# Antibody Fv variants against a bacterial endonuclease

Target endonuclease (residues written without a prefix): MEFSRDDLNEAKRQIDSTLHKLRETIKTFESKENQGRYKSQITLARRRVKAFEIANYLIENELKS

Starting Fv (heavy chain H: and light chain L:, each numbered sequentially): VH: EVKLVESGGGLVQPGGSLRLACATSGFDFGDYFMSWVRQPPGKALEWLGFIANQYLLGTTEYSASVKGRFTISRDNSQSSLYLQMNTLRAEDSATYYCARHRLGFHLIIEYWGQGTLVTVSA VL: DIVMTQSPSSLAVSAGEKVTMNCKSSQSLLDSDNGKNLLAWYQQKPGQSPKLLIYWASTRESGVPDRFTGSGSGTDFALTISSVQAEDLAVYYCKQDYDGQTFGGGTKLEIK

This is the structural model for those sequences.
């Protein structure tokens, strides 16, 4: 499947917006973590950040080619 | 413009139940933590609990005063927040506010609704 | 549970005077990870919903006049209004966000 440059730029804008919100959410709870109550949710949120960072890297590579 | 509009308040007998709703608009509701805060007439504000945003899977936290009796839920597709109140007591009589937290390091409340009055009386 | 104690419970001053009201927590509100005190001040005018004034103990919310100043750290905090105006008639609440959330009992400010 091929994507236009406009599609890739919009995807990156949406991912960047979500990354910002994810990172701010993680920060809100890192210093207040209740043992066992938030640990799994924060771990999942960190994995999503990593996944979106990988996606942005691949999108940037496609935009350069 | 951010709007928070509470509804569902009224007169209820002790031991009864009531469900409050907060209709929201002007922001991406699923991205925000939301709280319920109450204020008995002439008394101080009391935080009741929050519900997290979608990134923490809507996890809830309650104050000790209402834990086990009140349930906070949200419907992100309808941009709405709910408070189910069970086993109501006279001391639950108050104005109930819907509140939106700011994203970030501090769980401050940046927007409040106008409130809905709940009166628990025999 | 963190207990928040505000003093005085009420006070009355003339317009133009300086006022200071206090908020004390039963334990430190200093977040060791970011160095911020997790304390906020809210203003509630008669018949209105509360409004955020100050967060992180001393950071003024956008649009709040600079006559409002927050100070303190750890367990002892203060809100100061340098030159009180008629529209400052309100009850002022501090709130901790360190462990759950707890409001103080409020300080009612009246203008003579």
């Amino acid at each position: 499947m091929e994507f236009s440059r406009d599609d890739l730029n919009e995807a990156k804008r949406q991912i960047d917006s979500t990354l910002h919100k994810l990172r701010e959410t993680i920060k809100t709870f890192e210093s207040k973590e209740n043992q066992g109550r938030y640990k799994s949710q924060i771990t999942l949120a960190r994995r999503r950040v990593k996944a979106f960072e990988i996606a942005n890297y691949l999108i940037e590579n496609e935009l350069k080619s | 413009e951010v709007k928070l509009v509470e509804s569902g308040g009224g007169l209820v007998q002790p031991g009864g139940s009531l469900r409050l709703a907060c209709a929201t608009s002007g922001f991406d509701f699923g991205d925000y933590f939301m709280s319920w805060v109450r204020q008995p007439p002439g008394k101080a504000l009391e935080w009741l609990g929050f519900i997290a945003n979608q990134y923490l899977l809507g996890t809830t936290e309650y104050s000790a005063s209402v834990k086990g009796r009140f349930t906070i839920s949200r419907d992100n597709s309808q941009s709405s927040l709910y408070l189910q109140m069970n086993t109501l007591r006279a001391e639950d009589s108050a104005t109930y506010y819907c509140a939106r937290h700011r994203l970030g390091f501090h769980l401050i409340i940046e927007y409040w609704g106008q409130g809905t009055l709940v009166t628990v009386s025999a | 549970d963190i207990v928040m104690t505000q003093s005085p419970s009420s006070l009355a001053v003339s317009a133009g005077e300086k006022v200071t009201m206090n908020c004390k927590s039963s334990q430190s509100l200093l977040d060791s990870d970011n160095g911020k005190n997790l304390l906020a001040w809210y203003q509630q005018k008669p018949g209105q919903s509360p409004k955020l004034l100050i967060y992180w103990a001393s950071t003024r919310e956008s649009g709040v006049p600079d006559r409002f100043t927050g100070s303190g750290s750890g367990t002892d905090f203060a809100l100061t209004i340098s030159s009180v105006q008629a529209e400052d008639l309100a009850v002022y609440y501090c709130k901790q966000d360190y462990d759950g959330q707890t409001f103080g009992g409020g300080t009612k400010l009246e203008i003579k």

All structures and binding effects here are computed predictions, with no experimental measurement behind them.

## 1. H:Y55D

Carrying H:Y55D, the modelled complex appears far less stable than the starting design, which remains the template. In CDR-H2, the H:Y55 ring lies against the target's T18, K21 and L22. Aspartate yields no reliable pose, probably because a short, charged side chain cannot cover that patch.

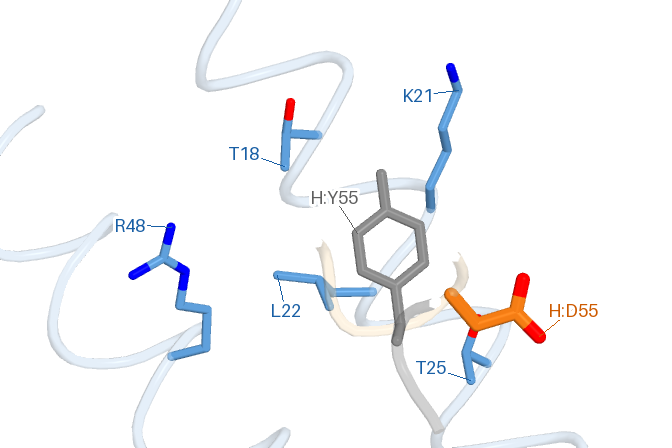
H:Y55D near T18, K21 and L22, with the old side chain gray, the new one orange and target residues blue. These views use one predicted model apiece and draw its polar contacts as dashes; only those that persist from model to model count as bonds in the text.

## 2. H:Y55R, H:L56F, H:L103T

The H:Y55R, H:L56F, H:L103T variant is predicted to lose much of its affinity and is dropped. In the template, H:L56 touches T25, F29 and Q41, while H:L103 in CDR-H3 has no steady partner. The variant has no dependable pose. Losing the H:Y55 ring again is a plausible cause, though it is not isolated here.

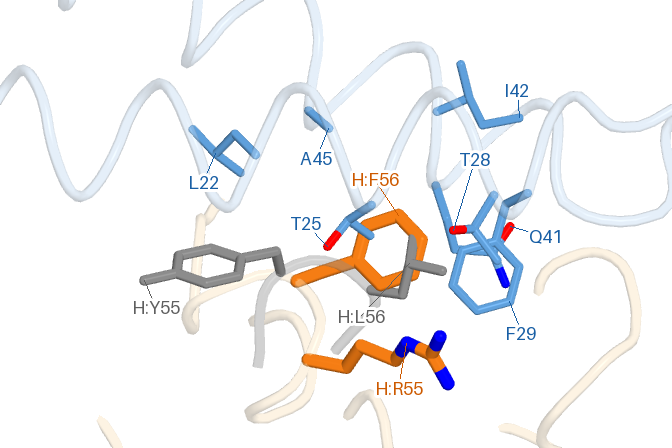
H:L56F and H:Y55R near L22, T25, F29 and Q41.

## 3. H:L56F, H:H106N, L:D33Y

The model suggests that H:L56F, H:H106N and L:D33Y raise affinity, and this variant becomes the template. H:F56 keeps the leucine's contacts and also reaches I42. In CDR-L1, L:Y33 covers E30 as well as S31, while H:N106 only grazes T28. The larger rings may outweigh two losses, H:L57 against L44 and the hydrogen bond from L:D31 to S31, but the credit cannot be divided.

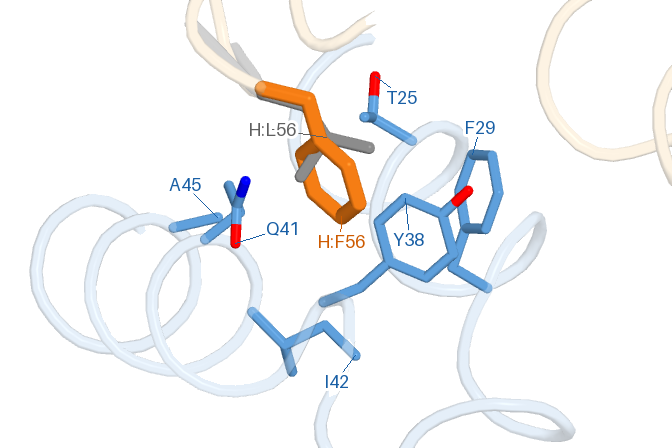
H:L56F beside T25, F29, Q41 and I42.

## 4. H:T59F, H:L103K, H:N106G, L:Y98W

Assuming the binder acquires H:T59F, H:L103K, H:N106G and L:Y98W, the complex is expected to be much less stable, so the template stays. Phenylalanine cannot reproduce the hydrogen bond from H:T59 to Q41. The other substitutions affect H:L103 against K21 and E24, the marginal H:N106 contact, and L:Y98, whose backbone bonds to K32. With no reliable pose, the cause is unresolved.

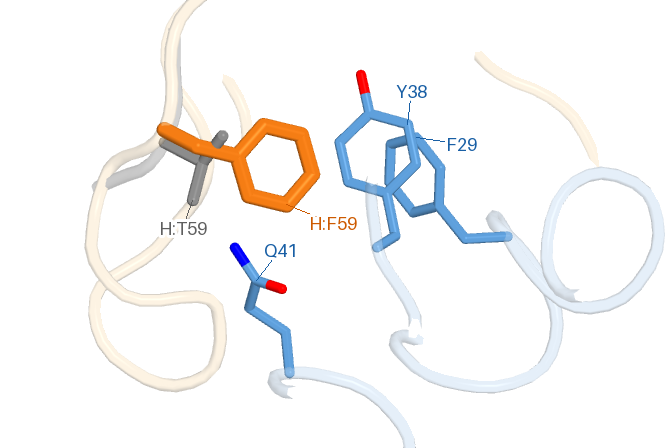
H:T59F overlaid on the template's pose, near F29, Y38 and Q41.

## 5. H:L107H

In the H:L107H variant, predicted recognition of the target is poorer than in the template, which is kept. The CDR-H3 leucine rests on T28, and with histidine the binder cannot be placed confidently. A polar ring probably suits this nonpolar contact less well.

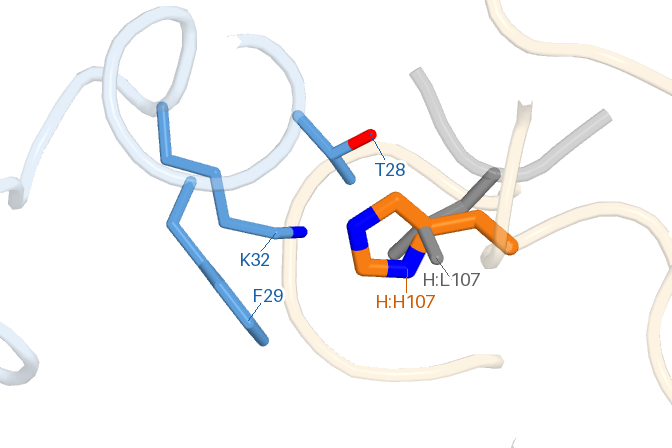
H:L107H near T28, F29 and K32.

## 6. H:Y55R

Carrying H:Y55R alone, the modelled complex appears far less stable, and the template is unchanged. The tyrosine's packing on K21 and L22 gives way to an uncertain pose. Since both acidic and basic replacements fare badly, the loss of the ring probably matters more than the sign of the charge.

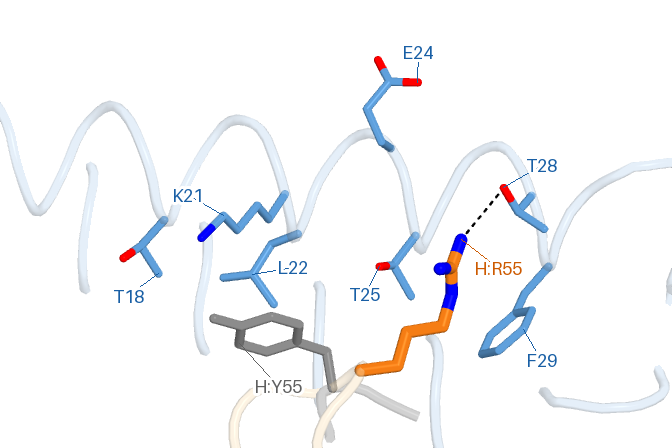
H:Y55R near K21, L22 and T25.

## 7. H:F33R, H:Y55K, L:Y33G

The H:F33R, H:Y55K, L:Y33G variant is predicted to lose affinity sharply and is set aside. Three rings go at once: H:F33 from T25 and F29, H:Y55 from K21 and L22, and L:Y33 from E30 and S31. No clear pose emerges, which fits the earlier H:Y55 results but says little about the other two positions.

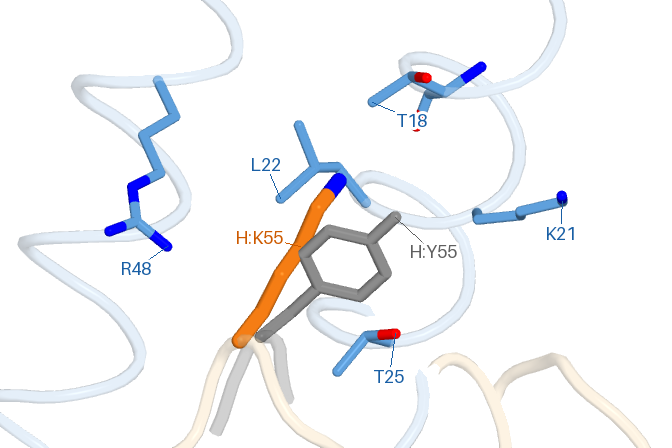
H:Y55K overlaid on the template's pose, near T18, K21 and L22.

## 8. H:Y55E, H:F56G, H:T59G, L:D99S

The model suggests that H:Y55E, H:F56G, H:T59G and L:D99S leave affinity far lower, so none is kept. CDR-H2 loses both neighbouring rings and the hydroxyl that bonds to Q41, and the pose becomes unreliable. That likely matters more than the change at L:D99, which only brushes K32 and R37.

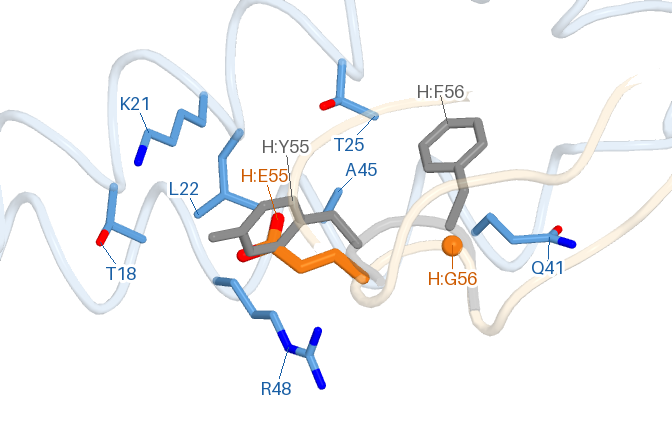
H:F56G and H:Y55E overlaid on the template's pose, near K21, L22, T25 and Q41.

## 9. H:L57D, H:L103M, H:F105K, L:D99S

Assuming the binder acquires H:L57D, H:L103M, H:F105K and L:D99S, the complex is expected to be more stable, and all four enter the template. Where H:L57 had no steady contact, H:D57 forms a salt bridge with R48. H:M103 still packs against K21 and E24, H:K105 and L:S99 remain marginal, and H:T59 loses its bond to Q41. The new charge pair is the likeliest contributor, although it is not tested alone.

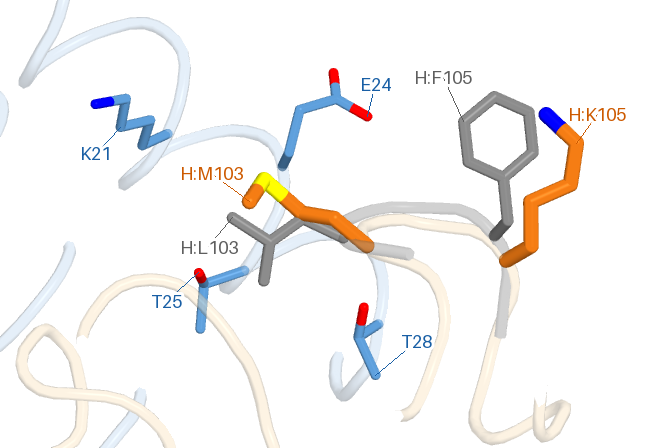
H:L103M and H:F105K near K21, E24 and T28.

## 10. H:F33V

In the H:F33V variant, predicted recognition is improved, making it the new template. In CDR-H1, valine keeps the contact with F29 but gives up T25. Meanwhile H:Y55 gains T25, and L:S32 forms a hydrogen bond with N34. The smaller side chain may let neighbouring loops settle closer to the target.

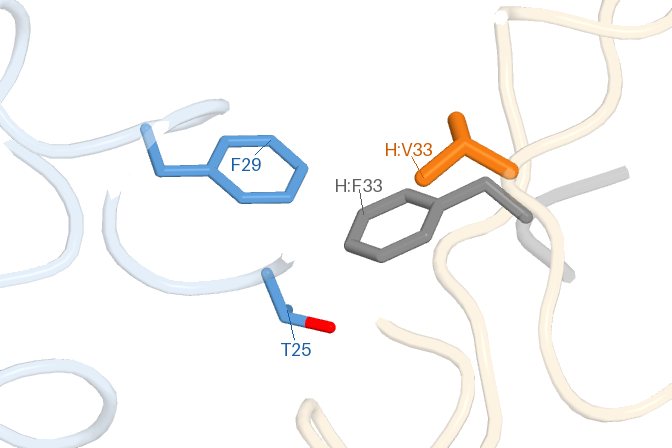
H:F33V beside T25 and F29.

## 11. H:V33P, H:F56R, L:Y98I

Carrying H:V33P, H:F56R and L:Y98I, the modelled complex appears much less stable, and the template stands. Arginine puts a charge where H:F56 packs on T25, F29, Q41 and I42. Proline may distort the loop facing F29, and isoleucine removes the ring lying on Q35. Any of these could explain the lack of a credible pose.

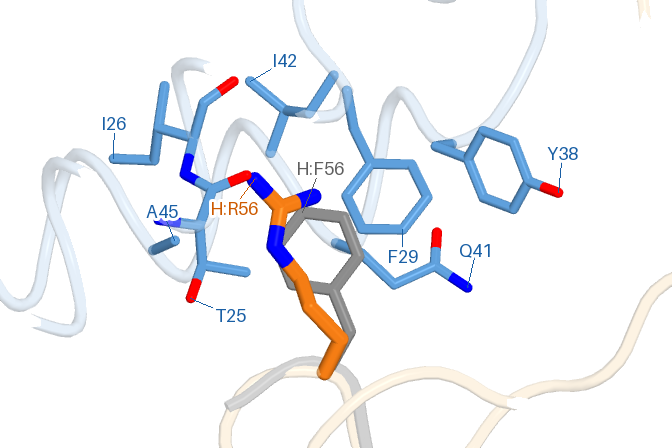
H:F56R overlaid on the template's pose, near T25, F29, Q41 and I42.

## 12. H:F50W, H:N53T, H:G104A, L:D97Y

The H:F50W, H:N53T, H:G104A, L:D97Y variant is predicted to lose a great deal of affinity and is discarded. H:W50 hydrogen-bonds to Y38 but leaves F29. H:T53 and H:A104 preserve the bonds to T25 and T28, and the alanine also touches K27. In CDR-L3, L:Y97 loses the backbone bond to K32, and L:Y98 loses its bonds to K32 and Q35. New contacts with E30, K32 and E33 apparently do not compensate.

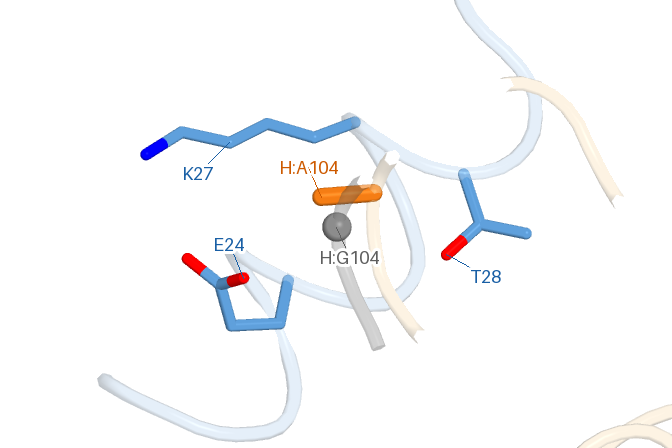
H:G104A near E24, K27 and T28.

## 13. H:N53L

The model suggests that H:N53L leaves affinity far lower, so the template keeps asparagine. Leucine is similar in size but cannot make this CDR-H2 residue's hydrogen bond to T25, and no trustworthy pose results. The bond probably helps position the loop.

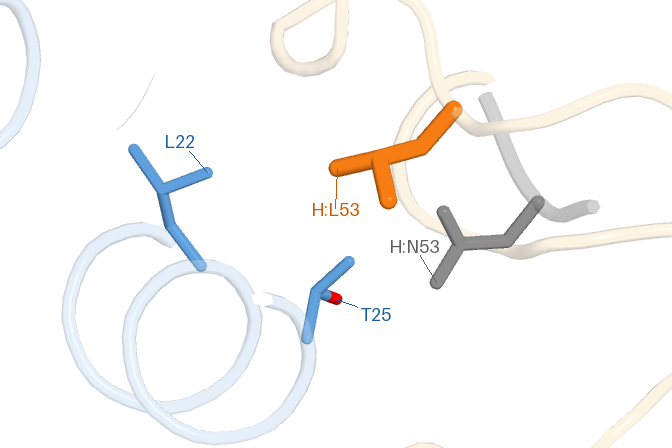
H:N53L beside L22 and T25.

## 14. H:G104K

Assuming the binder acquires H:G104K, the complex is expected to be less stable, and glycine is retained. Its backbone hydrogen bond to T28 dwindles to a glancing contact. H:K105 gains K27, but H:Y55 leaves T25 and H:M103 leaves E24, suggesting that the long side chain shifts the fit.

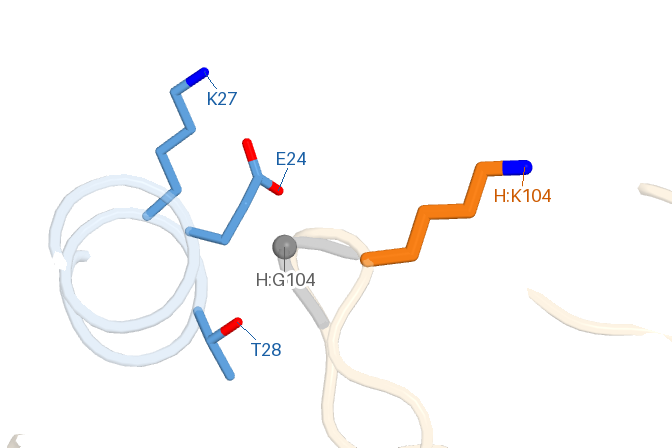
H:G104K near E24, K27 and T28.

## 15. H:G58E

In the H:G58E variant, predicted recognition is improved, and it takes over as the template. Neither glycine nor glutamate at this CDR-H2 position touches the target steadily, although nearby H:F56 gains a contact with Y38. An effect on loop shape is possible, but direct contacts do not explain the gain.

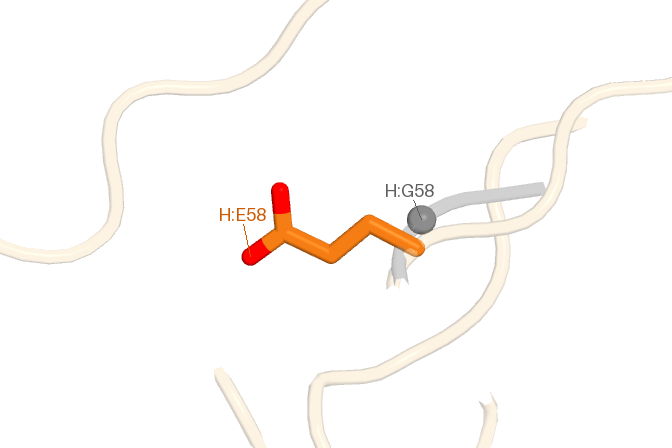
H:G58E, with no target residue close enough to be drawn.

## 16. H:A52T, H:L107E, L:Y98F

Carrying H:A52T, H:L107E and L:Y98F, the modelled complex appears far less stable, so the template stays. H:T52 packs on F29, which alanine only skimmed, but H:E107 loses the leucine's hold on T28 and F29. L:F98 makes backbone bonds to K32 and Q35 but no longer packs on Q35. L:Y33 gains a bond to E30, while H:F50, H:Y55 and H:T59 each lose a contact. As with histidine, polarity at H:107 is a plausible cause.

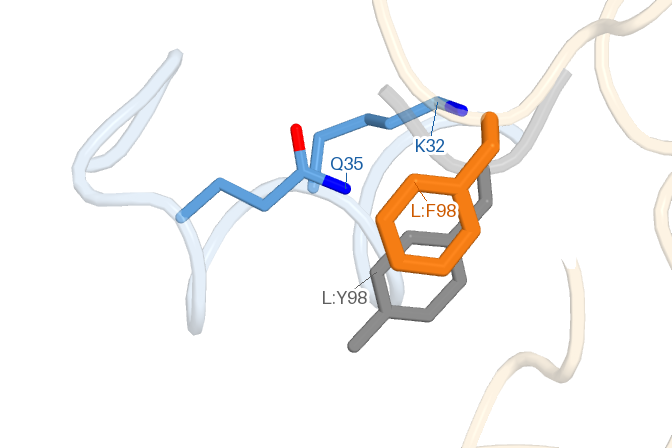
L:Y98F beside K32 and Q35.

## 17. L:Y33V

The L:Y33V variant is predicted to keep about the same affinity, and the template retains tyrosine. Valine still covers E30 and S31 and gives up N34, so the ring's extra reach seems to add little.

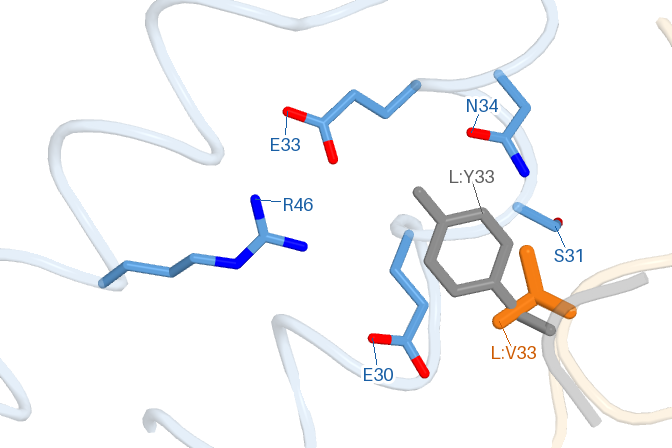
L:Y33V near E30, S31 and N34.

## What the predictions favor

The best design is variant 15, predicted to bind far better than the start, with a confidently modelled interface. It carries H:F33V, H:L56F, H:L57D, H:G58E, H:L103M, H:F105K, H:H106N, L:D33Y and L:D99S.

Final sequence: VH: EVKLVESGGGLVQPGGSLRLACATSGFDFGDYVMSWVRQPPGKALEWLGFIANQYFDETTEYSASVKGRFTISRDNSQSSLYLQMNTLRAEDSATYYCARHRMGKNLIIEYWGQGTLVTVSA VL: DIVMTQSPSSLAVSAGEKVTMNCKSSQSLLDSYNGKNLLAWYQQKPGQSPKLLIYWASTRESGVPDRFTGSGSGTDFALTISSVQAEDLAVYYCKQDYSGQTFGGGTKLEIK

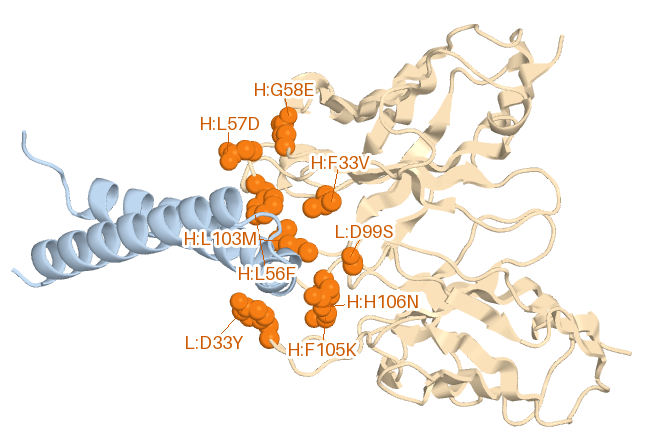
The whole final complex, with the target pale blue, the binder pale orange and side chains that differ from the start as orange spheres.

The predictions favor nonpolar cover of the target's helical face from K21 to F29. H:Y55 lies over K21, L22 and T25, while H:V33, H:F50, H:F56 and H:L107 surround F29. More bulk is not always favored, since valine outperforms phenylalanine at H:33 and roughly matches tyrosine at L:33.

Alongside this packing, they favor a hydrogen-bonding side chain at H:53 for T25 and glycine at H:104, whose backbone bonds to T28. Acidic residues meet the surrounding basic ones: H:D31 with K21, H:D57 with R48, H:E61 with R37 and L:D97 with K32, though no pair is tested alone. Glutamate at H:58 is also favored, apparently indirectly.

The clearest things to avoid are charge at H:55, a polar residue at H:107, a nonpolar one at H:53 and a long side chain at H:104. Replacing the H:56 ring with glycine or arginine also looks unfavorable, but that evidence comes only from combined substitutions.